Scientist: A tyrosine sits on a strand of our target, Trypanosoma riboflavin kinase, near a helix rich in aliphatic side chains. We have a 64-residue minibinder aimed there.

The target sequence is MRQTGSFQPFFLRGKVVHGKGRGGSQLGFPTANIGLDKDVMECLQPYKNLVVYGWGTVSQVPGKERESFGPYPFAASIGFNMQFDEKTLTVEPYFLHEFGWDFYGAVVKIIVLGEIRSMGSFHSLQALVDTIKSDVQFTRDMLQKPQLQEFSRHSLFESPSSTIPYFEDLPDE

The starting binder is MNKLIKAFRSLAYKPPFEALRTFDNLMGDPDFKKEYDELSDADRKEVNRYIKKFKDARKEIYSQ

Predicted starting complex, target first:
Amino acid sequence: MRQTGSFQPFFLRGKVVHGKGRGGSQLGFPTANIGLDKDVMECLQPYKNLVVYGWGTVSQVPGKERESFGPYPFAASIGFNMQFDEKTLTVEPYFLHEFGWDFYGAVVKIIVLGEIRSMGSFHSLQALVDTIKSDVQFTRDMLQKPQLQEFSRHSLFESPSSTIPYFEDLPDE
Amino acid sequence: MNKLIKAFRSLAYKPPFEALRTFDNLMGDPDFKKEYDELSDADRKEVNRYIKKFKDARKEIYSQ
Repeated sequence: MRQTGSFQPFFLRGKVVHGKGRGGSQLGFPTANIGLDKDVMECLQPYKNLVVYGWGTVSQVPGKERESFGPYPFAASIGFNMQFDEKTLTVEPYFLHEFGWDFYGAVVKIIVLGEIRSMGSFHSLQALVDTIKSDVQFTRDMLQKPQLQEFSRHSLFESPSSTIPYFEDLPDE
Repeated sequence: MNKLIKAFRSLAYKPPFEALRTFDNLMGDPDFKKEYDELSDADRKEVNRYIKKFKDARKEIYSQ
């Protein structure tokens, strides 16, 4: 019997851009999103409202001589910004690596391997922090599995490409 | 209301990793010291609790 609803892994490449919240909040809090276009956003629709995990790299960092950093574990939310058009899907990755610097304008490449949970609302600081810790632990635990650890060496992290942003389904399983 | 306490209180209603990124941005905001120094004692204690919680979470994220 074949299972339905299994997660379809994918590769996403894009430039790191400022999130739209910067221009619309009283304090202008910038976020770091992967820049998308309409075609890539359409490919991402099946993943909306999910928190996901996988492996990712950062390359072409302005001001850095090193070409590429990673791969590192990451978690990301894939969702709509309530302050903007509901058709404006965003991907906000959080790498489980402390860079010590921002990387706006850099190229991010991620291989998304699975779902952690659906996005949710939190109404206390403790619940929020507990969820962050749980998501991080889940991501690290999953990525230590041999079949998922192999993706950290995937050739797509090193492949050259002039197409950006870019989305590609990966082979299931 | 002081802008800093308002910003910190809003963190609890953001998606978790957006909240963590926003926290990092607040800590690096050039106006942080000015706004922090203007807080009442009660509000400063509240902001300090947020700072401790998020710093502890960040430390746990990168301790691996």

Colleague: That is the target's Tyr94, and the helix carries Leu125, Leu128, Val129, Ile132 and Val136. All structures and effects here are computed predictions about the interface, not measurements. Each candidate puts substitutions into the parent, the best binder so far, and is compared with it.

Scientist: Is binding lost with Tyr62Phe?

Colleague: No, a gain is predicted, so this becomes the parent. At the end of the binder's fourth helix, the ring gives up a hydrogen bond to target Tyr94 but still packs against Tyr94, Leu96, His97 and Glu98. Perhaps that bond doesn't repay the cost of taking a hydroxyl out of water.

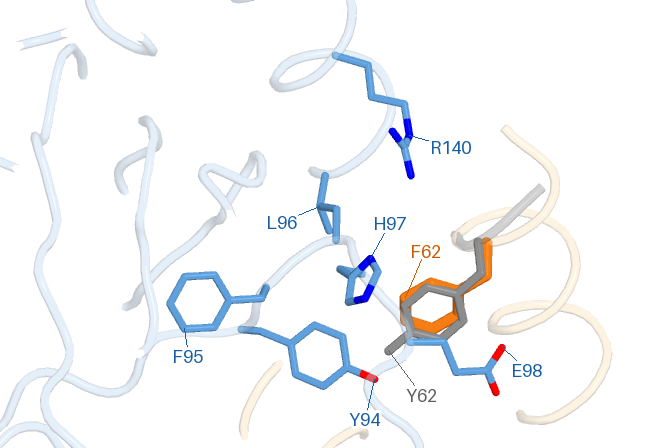
Tyr62Phe, with the old side chain gray, the new one orange, and target residues including Tyr94, Leu96, His97 and Glu98 blue. Here and below, any dashes link polar atoms that lie close in one sampled model; only those that persist from model to model count as bonds in the text.

Scientist: Is the Ala12Leu candidate a stronger or weaker binder than the parent?

Colleague: Stronger, by prediction, and it carries forward. Alanine, in the binder's first helix, only grazes target residues Phe122 to Leu125, along with Leu128. Leucine reaches far enough to pack against both target leucines, probably burying more nonpolar surface.

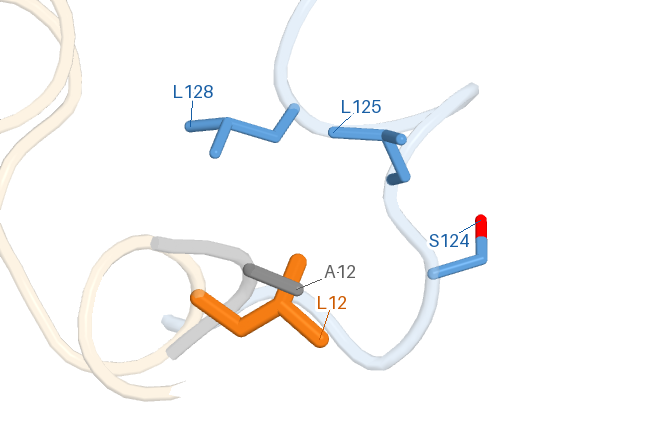
Ala12Leu beside target Ser124, Leu125 and Leu128.

Scientist: Would Phe17Tyr + Arg21Ser + Phe54Gln leave binding unaffected?

Colleague: No, predicted binding drops sharply, and the parent stays. In the parent's second helix, Phe17 lies among target Val51, Ala75, Tyr94, Asp135 and Val136, while Arg21 forms a salt bridge with Glu92 and a hydrogen bond to Pro93's backbone. Binder Phe54 covers target Leu125 and Val129. The candidate can't be placed reliably, so no single substitution can be blamed.

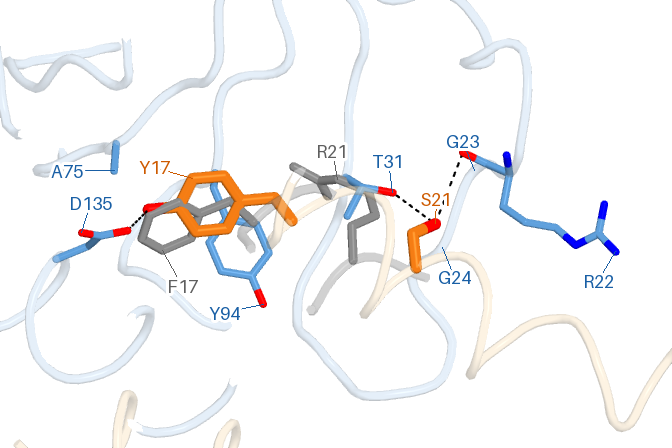
Phe17Tyr + Arg21Ser, with target Thr31, Ala75, Tyr94 and Asp135.

Scientist: Any binding benefit from Lys14Met + Phe54Leu + Ala57Val?

Colleague: Yes, a predicted benefit, and all three are kept. In the fourth helix, Ala57 meets only target Lys133, whereas the branched valine adds Val129 and Ile132. Leu54 merely brushes the target Leu125 and Val129 that phenylalanine covers, and loop position 14 stays marginal. Valine's extra packing is a plausible cause, though it isn't isolated.

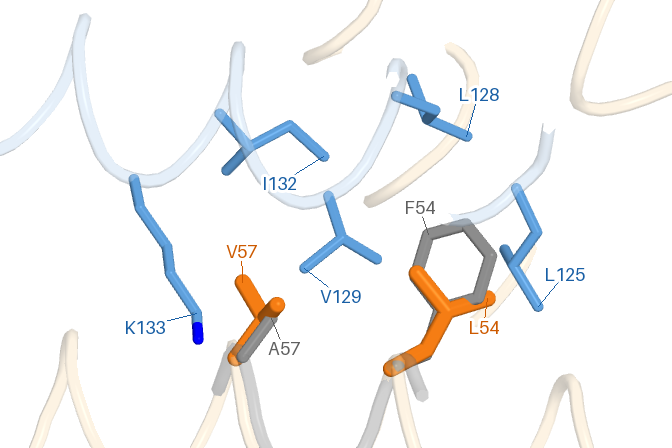
Ala57Val + Phe54Leu facing target Leu125, Val129, Ile132 and Lys133.

Scientist: Describe how Pro16Ile + Arg21Ile + Tyr50Lys binds compared with the parent.

Colleague: More weakly in the model, so it is dropped. Ile16 adds target Leu128 and Thr131 to proline's Phe122 and Ile132, and Lys50 meets target Leu125 as tyrosine does. Ile21 keeps target Tyr94 but cannot form the salt bridge with Glu92. That loss may outweigh the added packing, or isoleucine may crowd position 16.

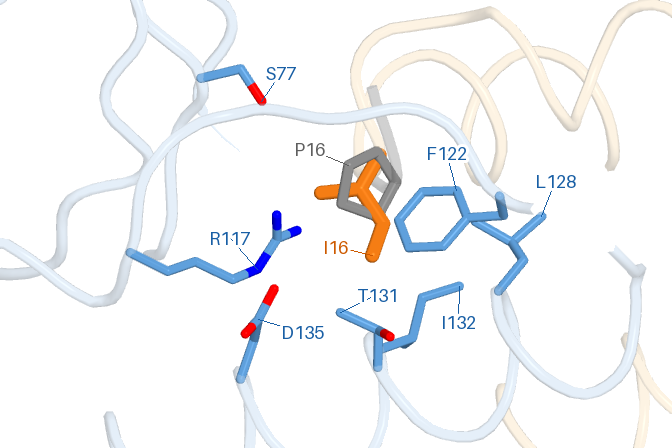
Pro16Ile near target Phe122, Leu128, Thr131 and Ile132.

Scientist: Is Leu12Glu + Leu54Gln + Glu60Phe better, worse or the same for binding?

Colleague: About the same in the prediction, so the parent stands. Glu12 trades packing on the target's leucines for a hydrogen bond to Leu125's backbone, and Gln54 makes no lasting contact. Phe60 loses the salt bridge to target Lys133 but packs against it and Val136. Binder Asp56 takes over that bridge, while binder Leu11 and Phe23 reach target Leu125, so gains may offset losses.

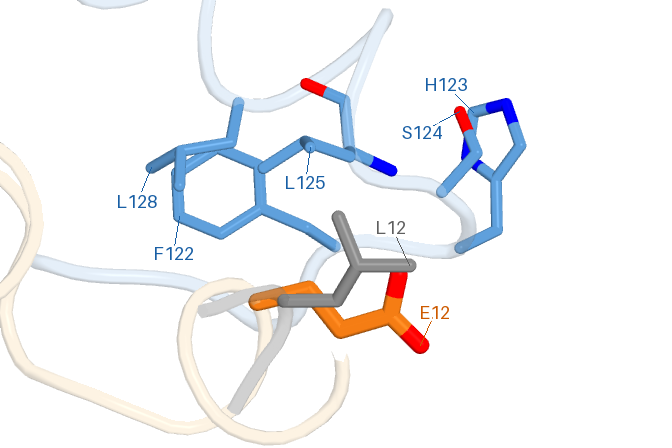
Leu12Glu beside target Ser124, Leu125 and Leu128.

Scientist: Does Phe62Trp cost any binding?

Colleague: Yes, predicted binding declines, and phenylalanine stays. Tryptophan keeps target Leu96, His97 and Glu98 but loses Tyr94. Binder Arg58 also loses its salt bridge to target Glu98, and binder Gln64 its contact with Arg140. The larger ring seems to unsettle this end of the helix.

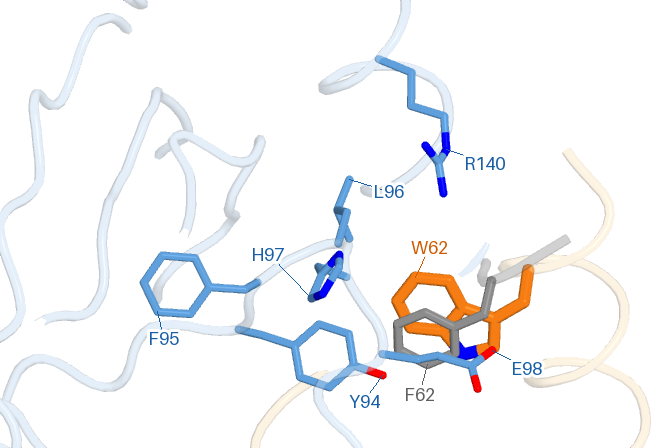
Phe62Trp with target Tyr94, Leu96, His97, Glu98 and Arg140.

Scientist: Does Glu18Lys + Arg49Glu make a stronger or weaker binder?

Colleague: A stronger one, as computed, and it becomes the parent. Glu18, in the second helix, sits close to target Glu92, another negative charge. Lysine removes that pairing and packs against target Thr31. Glu49 rests on target Leu125, which arginine only skims. Relief of repulsion is a likely reason, but either substitution could contribute.

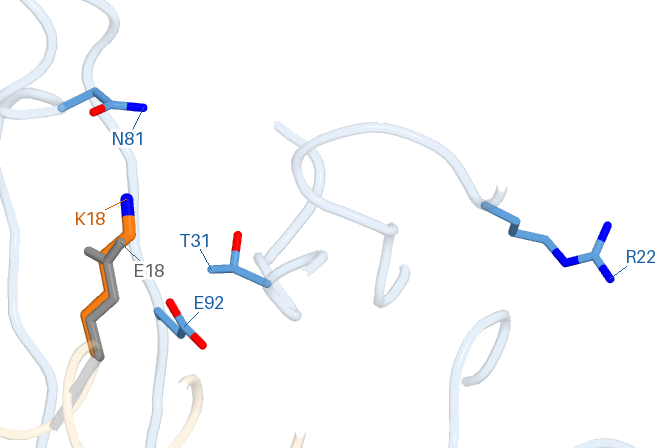
Glu18Lys near target Thr31 and Glu92.

Scientist: Is it true that Lys3Val leaves binding unaffected?

Colleague: Yes, essentially no change is predicted, and it isn't adopted. Near the start of the binder, valine packs against target Leu27, which lysine scarcely reaches. That loop contact is probably too peripheral to matter much.

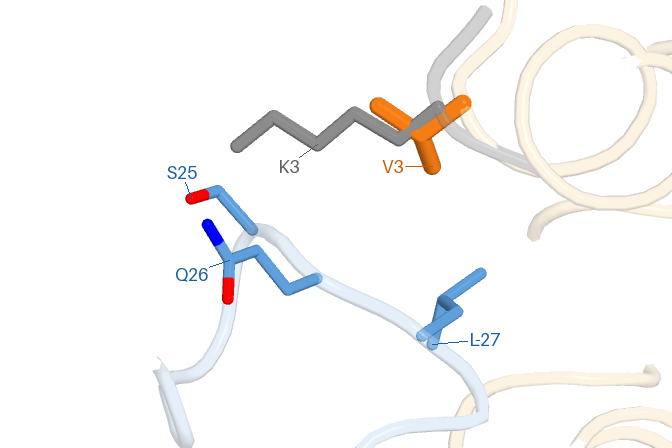
Lys3Val beside target Gln26 and Leu27.

Scientist: Is anything gained from Tyr50Leu + Leu54Thr + Glu60Asp?

Colleague: Nothing. It's a large predicted liability, and the parent remains. In the fourth helix, Leu50 still meets target Leu125 and Asp60 keeps the salt bridge to Lys133, though without glutamate's packing. Thr54 loses an already faint contact, and binder Leu12 shifts from target Leu128 to Leu125. These modest changes don't explain so large a drop.

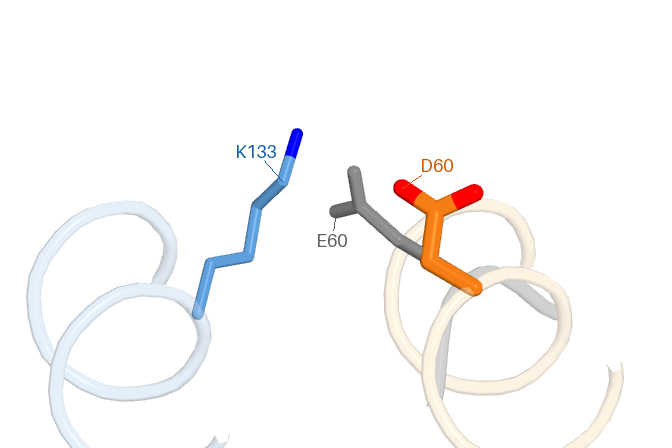
Glu60Asp opposite target Lys133.

Scientist: How does Lys3Leu + Arg21Asn + Ile61Phe bind relative to the parent?

Colleague: Far more weakly, by prediction, so it is set aside. Position 3 stays marginal. Asn21 keeps target Tyr94 and adds Thr31 and a hydrogen bond to Pro93's backbone. Phe61 keeps target Val136 but exchanges Leu96 for Tyr94 and Ile132, while binder Phe62 and Asp24 both lose Tyr94. The new ring may disturb its neighbors, though the substitutions can't be separated here.

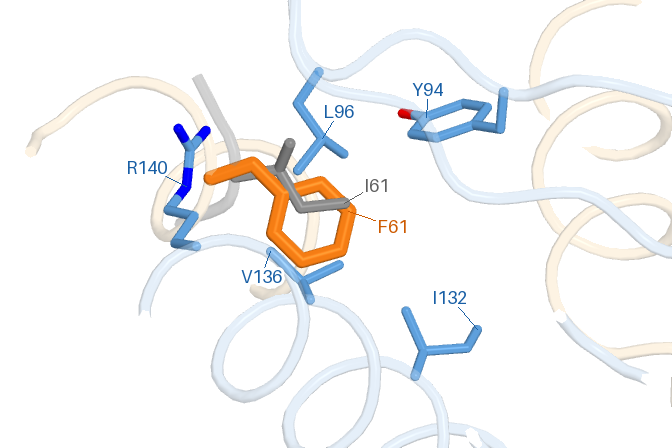
Ile61Phe among target Tyr94, Leu96, Ile132 and Val136.

Scientist: For binding, is Pro16Ala + Asn25Phe + Gly28Lys better, worse or the same?

Colleague: Better in the model, making it the new parent. All three lie in the second helix. Ala16 keeps target Phe122 but lets go of Arg117. Phe25 replaces a hydrogen bond to target Pro30's backbone with packing on Phe29, and position 28 makes no consistent contact either way. Lysine favors helices more than glycine does, which might help, but the credit can't be assigned.

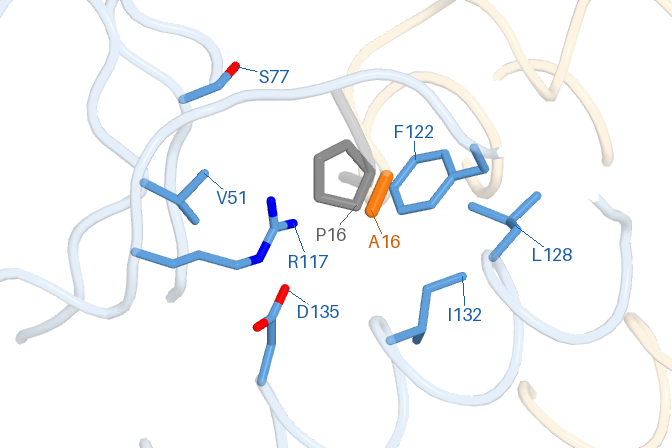
Pro16Ala near target Arg117 and Phe122.

Scientist: Is binding lost with Asp29Trp?

Colleague: No, it's predicted to be preserved, and the parent is unchanged. Both side chains, on a binder loop, lie against target Leu27. Binder Leu26 loses that same leucine while small contacts appear elsewhere, so the large ring seems to add little overall.

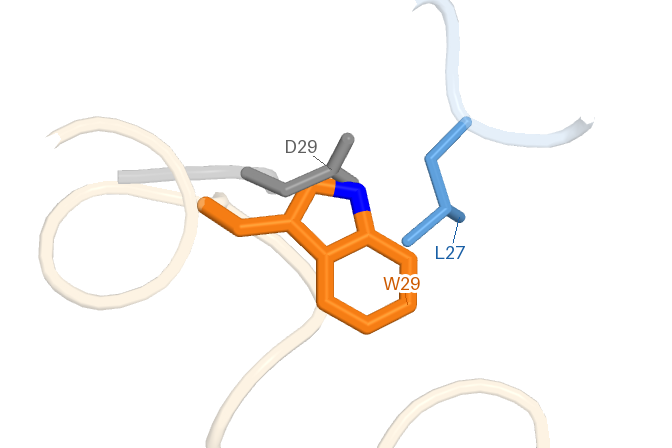
Asp29Trp beside target Leu27.

Scientist: Is the Ile61Tyr candidate stronger or weaker than the parent?

Colleague: Weaker, as modelled, so isoleucine stays. Both pack against target Val136 and make a backbone hydrogen bond to Arg140. The contacts don't explain the difference, though a flat ring may fit less well than a compact, branched side chain.

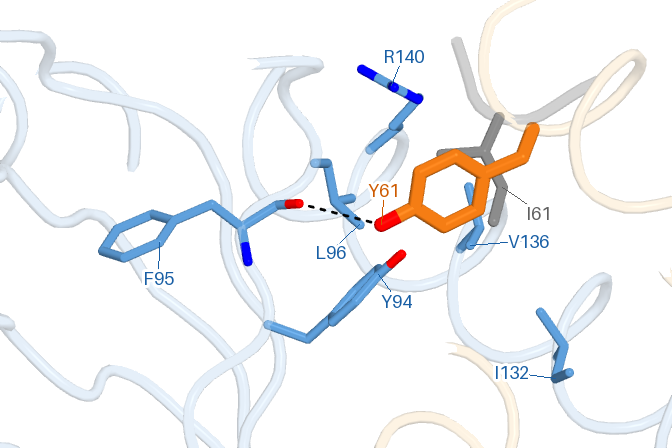
Ile61Tyr with target Leu96, Val136 and Arg140.

Scientist: Would binding be unaffected by Leu20His + Leu54Gly?

Colleague: No, the prediction is far worse, and neither is kept. In the parent, Leu20 sits between target Tyr94 and Ile132, and Leu54 touches Leu125. The candidate has no trustworthy bound arrangement. Histidine brings polarity to a greasy spot and glycine can destabilize a helix, so either could be responsible.

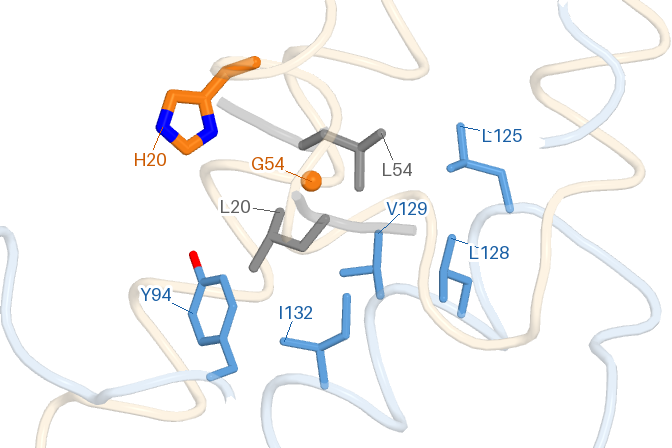
Leu20His + Leu54Gly, laid onto the parent's pose, with target Tyr94, Leu125 and Ile132.

Scientist: Any benefit from Phe25Ala + Glu60Arg?

Colleague: Neither benefit nor harm is predicted, so the parent stands. Ala25 still touches target Phe29, suggesting the ring is dispensable. Arg60 puts a positive charge beside target Lys133 in place of a salt bridge, but binder Asp56 again pairs with that lysine, which may compensate.

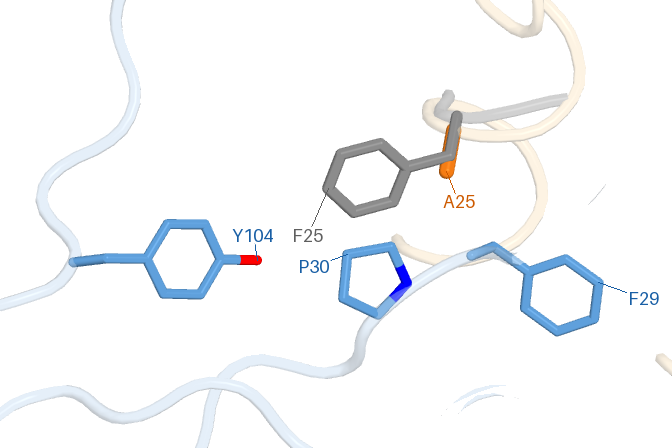
Phe25Ala near target Phe29 and Pro30.

Scientist: Describe how Ile61Phe alone binds compared with the parent.

Colleague: More weakly, according to the prediction, and it is dropped. The ring keeps target Val136 and Arg140 and adds Lys133, but binder Phe17 loses target Ile132. Since tyrosine also fares worse, position 61 appears ill suited to aromatic bulk.

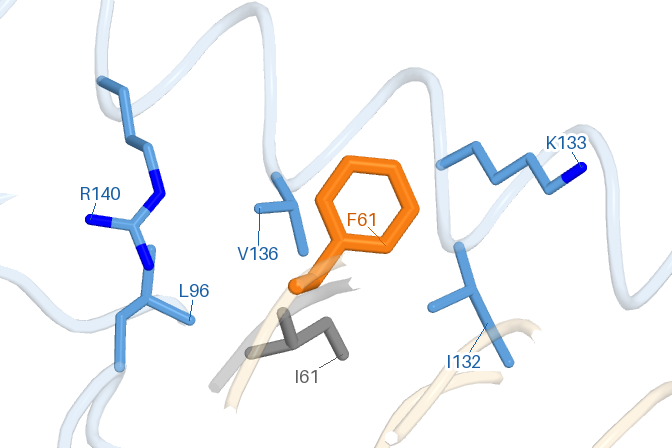
Ile61Phe with target Ile132, Lys133, Val136 and Arg140.

Scientist: Is Glu60Gln better, worse or the same?

Colleague: About the same, as computed, so glutamate stays. Glutamine packs against target Lys133 without the salt bridge, which passes to binder Asp56. The charge at position 60 looks replaceable while that neighbor is available.

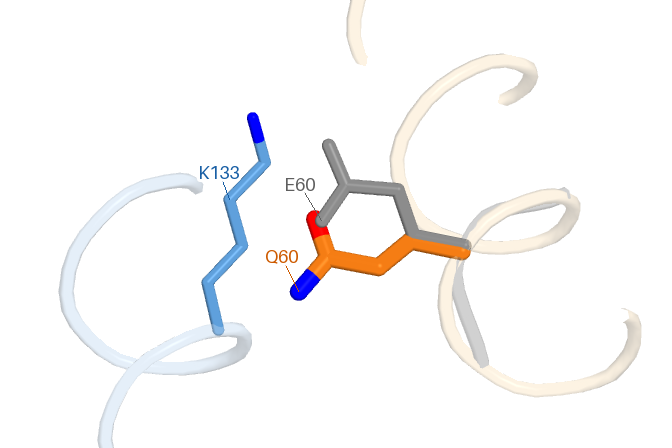
Glu60Gln opposite target Lys133.

Scientist: Is binding lost with Leu12Asn + Arg58Asn?

Colleague: Yes, predicted binding falls steeply, and the parent is retained. Asn12 keeps the backbone hydrogen bond with target Phe122 but loses leucine's packing on Phe122, Ser124 and Leu128. Asn58 loses the salt bridge to target Glu98 and only brushes Tyr94. Both losses could matter, although an earlier candidate with Glu12 holds level, so polarity at 12 needn't be the whole cause.

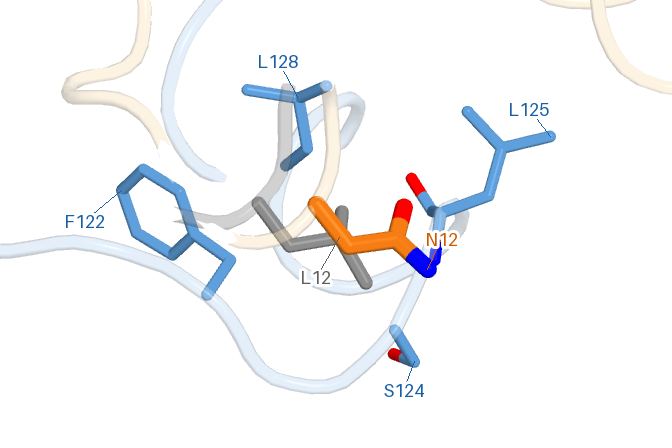
Leu12Asn beside target Phe122, Ser124 and Leu128.

Scientist: Which design comes out best?

Colleague: The one carrying Ala12Leu + Lys14Met + Pro16Ala + Glu18Lys + Asn25Phe + Gly28Lys + Arg49Glu + Phe54Leu + Ala57Val + Tyr62Phe. Its interface is confidently modelled, and it is predicted to bind far better than the start.

Its sequence is MNKLIKAFRSLLYMPAFKALRTFDFLMKDPDFKKEYDELSDADRKEVNEYIKKLKDVRKEIFSQ

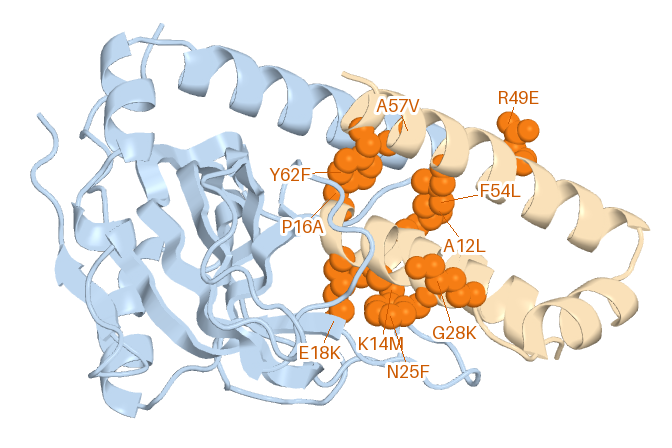
The final complex, with the target pale blue, the binder pale orange and side chains that differ from the start as orange spheres.

Scientist: What does this target want from a binder?

Colleague: The predictions favor nonpolar side chains of the right size around target Tyr94 and the neighboring helix. Single substitutions give the clearest evidence: leucine over alanine at binder position 12, isoleucine over aromatics at 61, and phenylalanine over tyrosine or tryptophan at 62. Binder Phe17, Leu20 and Val57 complete that surface around target Ile132, although they are only varied in combinations.

At the edges, the predictions favor positive binder residues facing the target's glutamates: Lys18 and Arg21 near Glu92, and Arg58 near Glu98. That evidence also comes from combinations, as does the case for a small residue at 16. Binder positions 3, 25, 29 and 60 look more forgiving, particularly 60 when Asp56 can pair with target Lys133.

They argue against rings at 61, extra bulk at 62 and an acid facing target Glu92. More tentatively, they discourage polar groups at 17 and 20, glycine at 54, and removing the arginines at 21 and 58.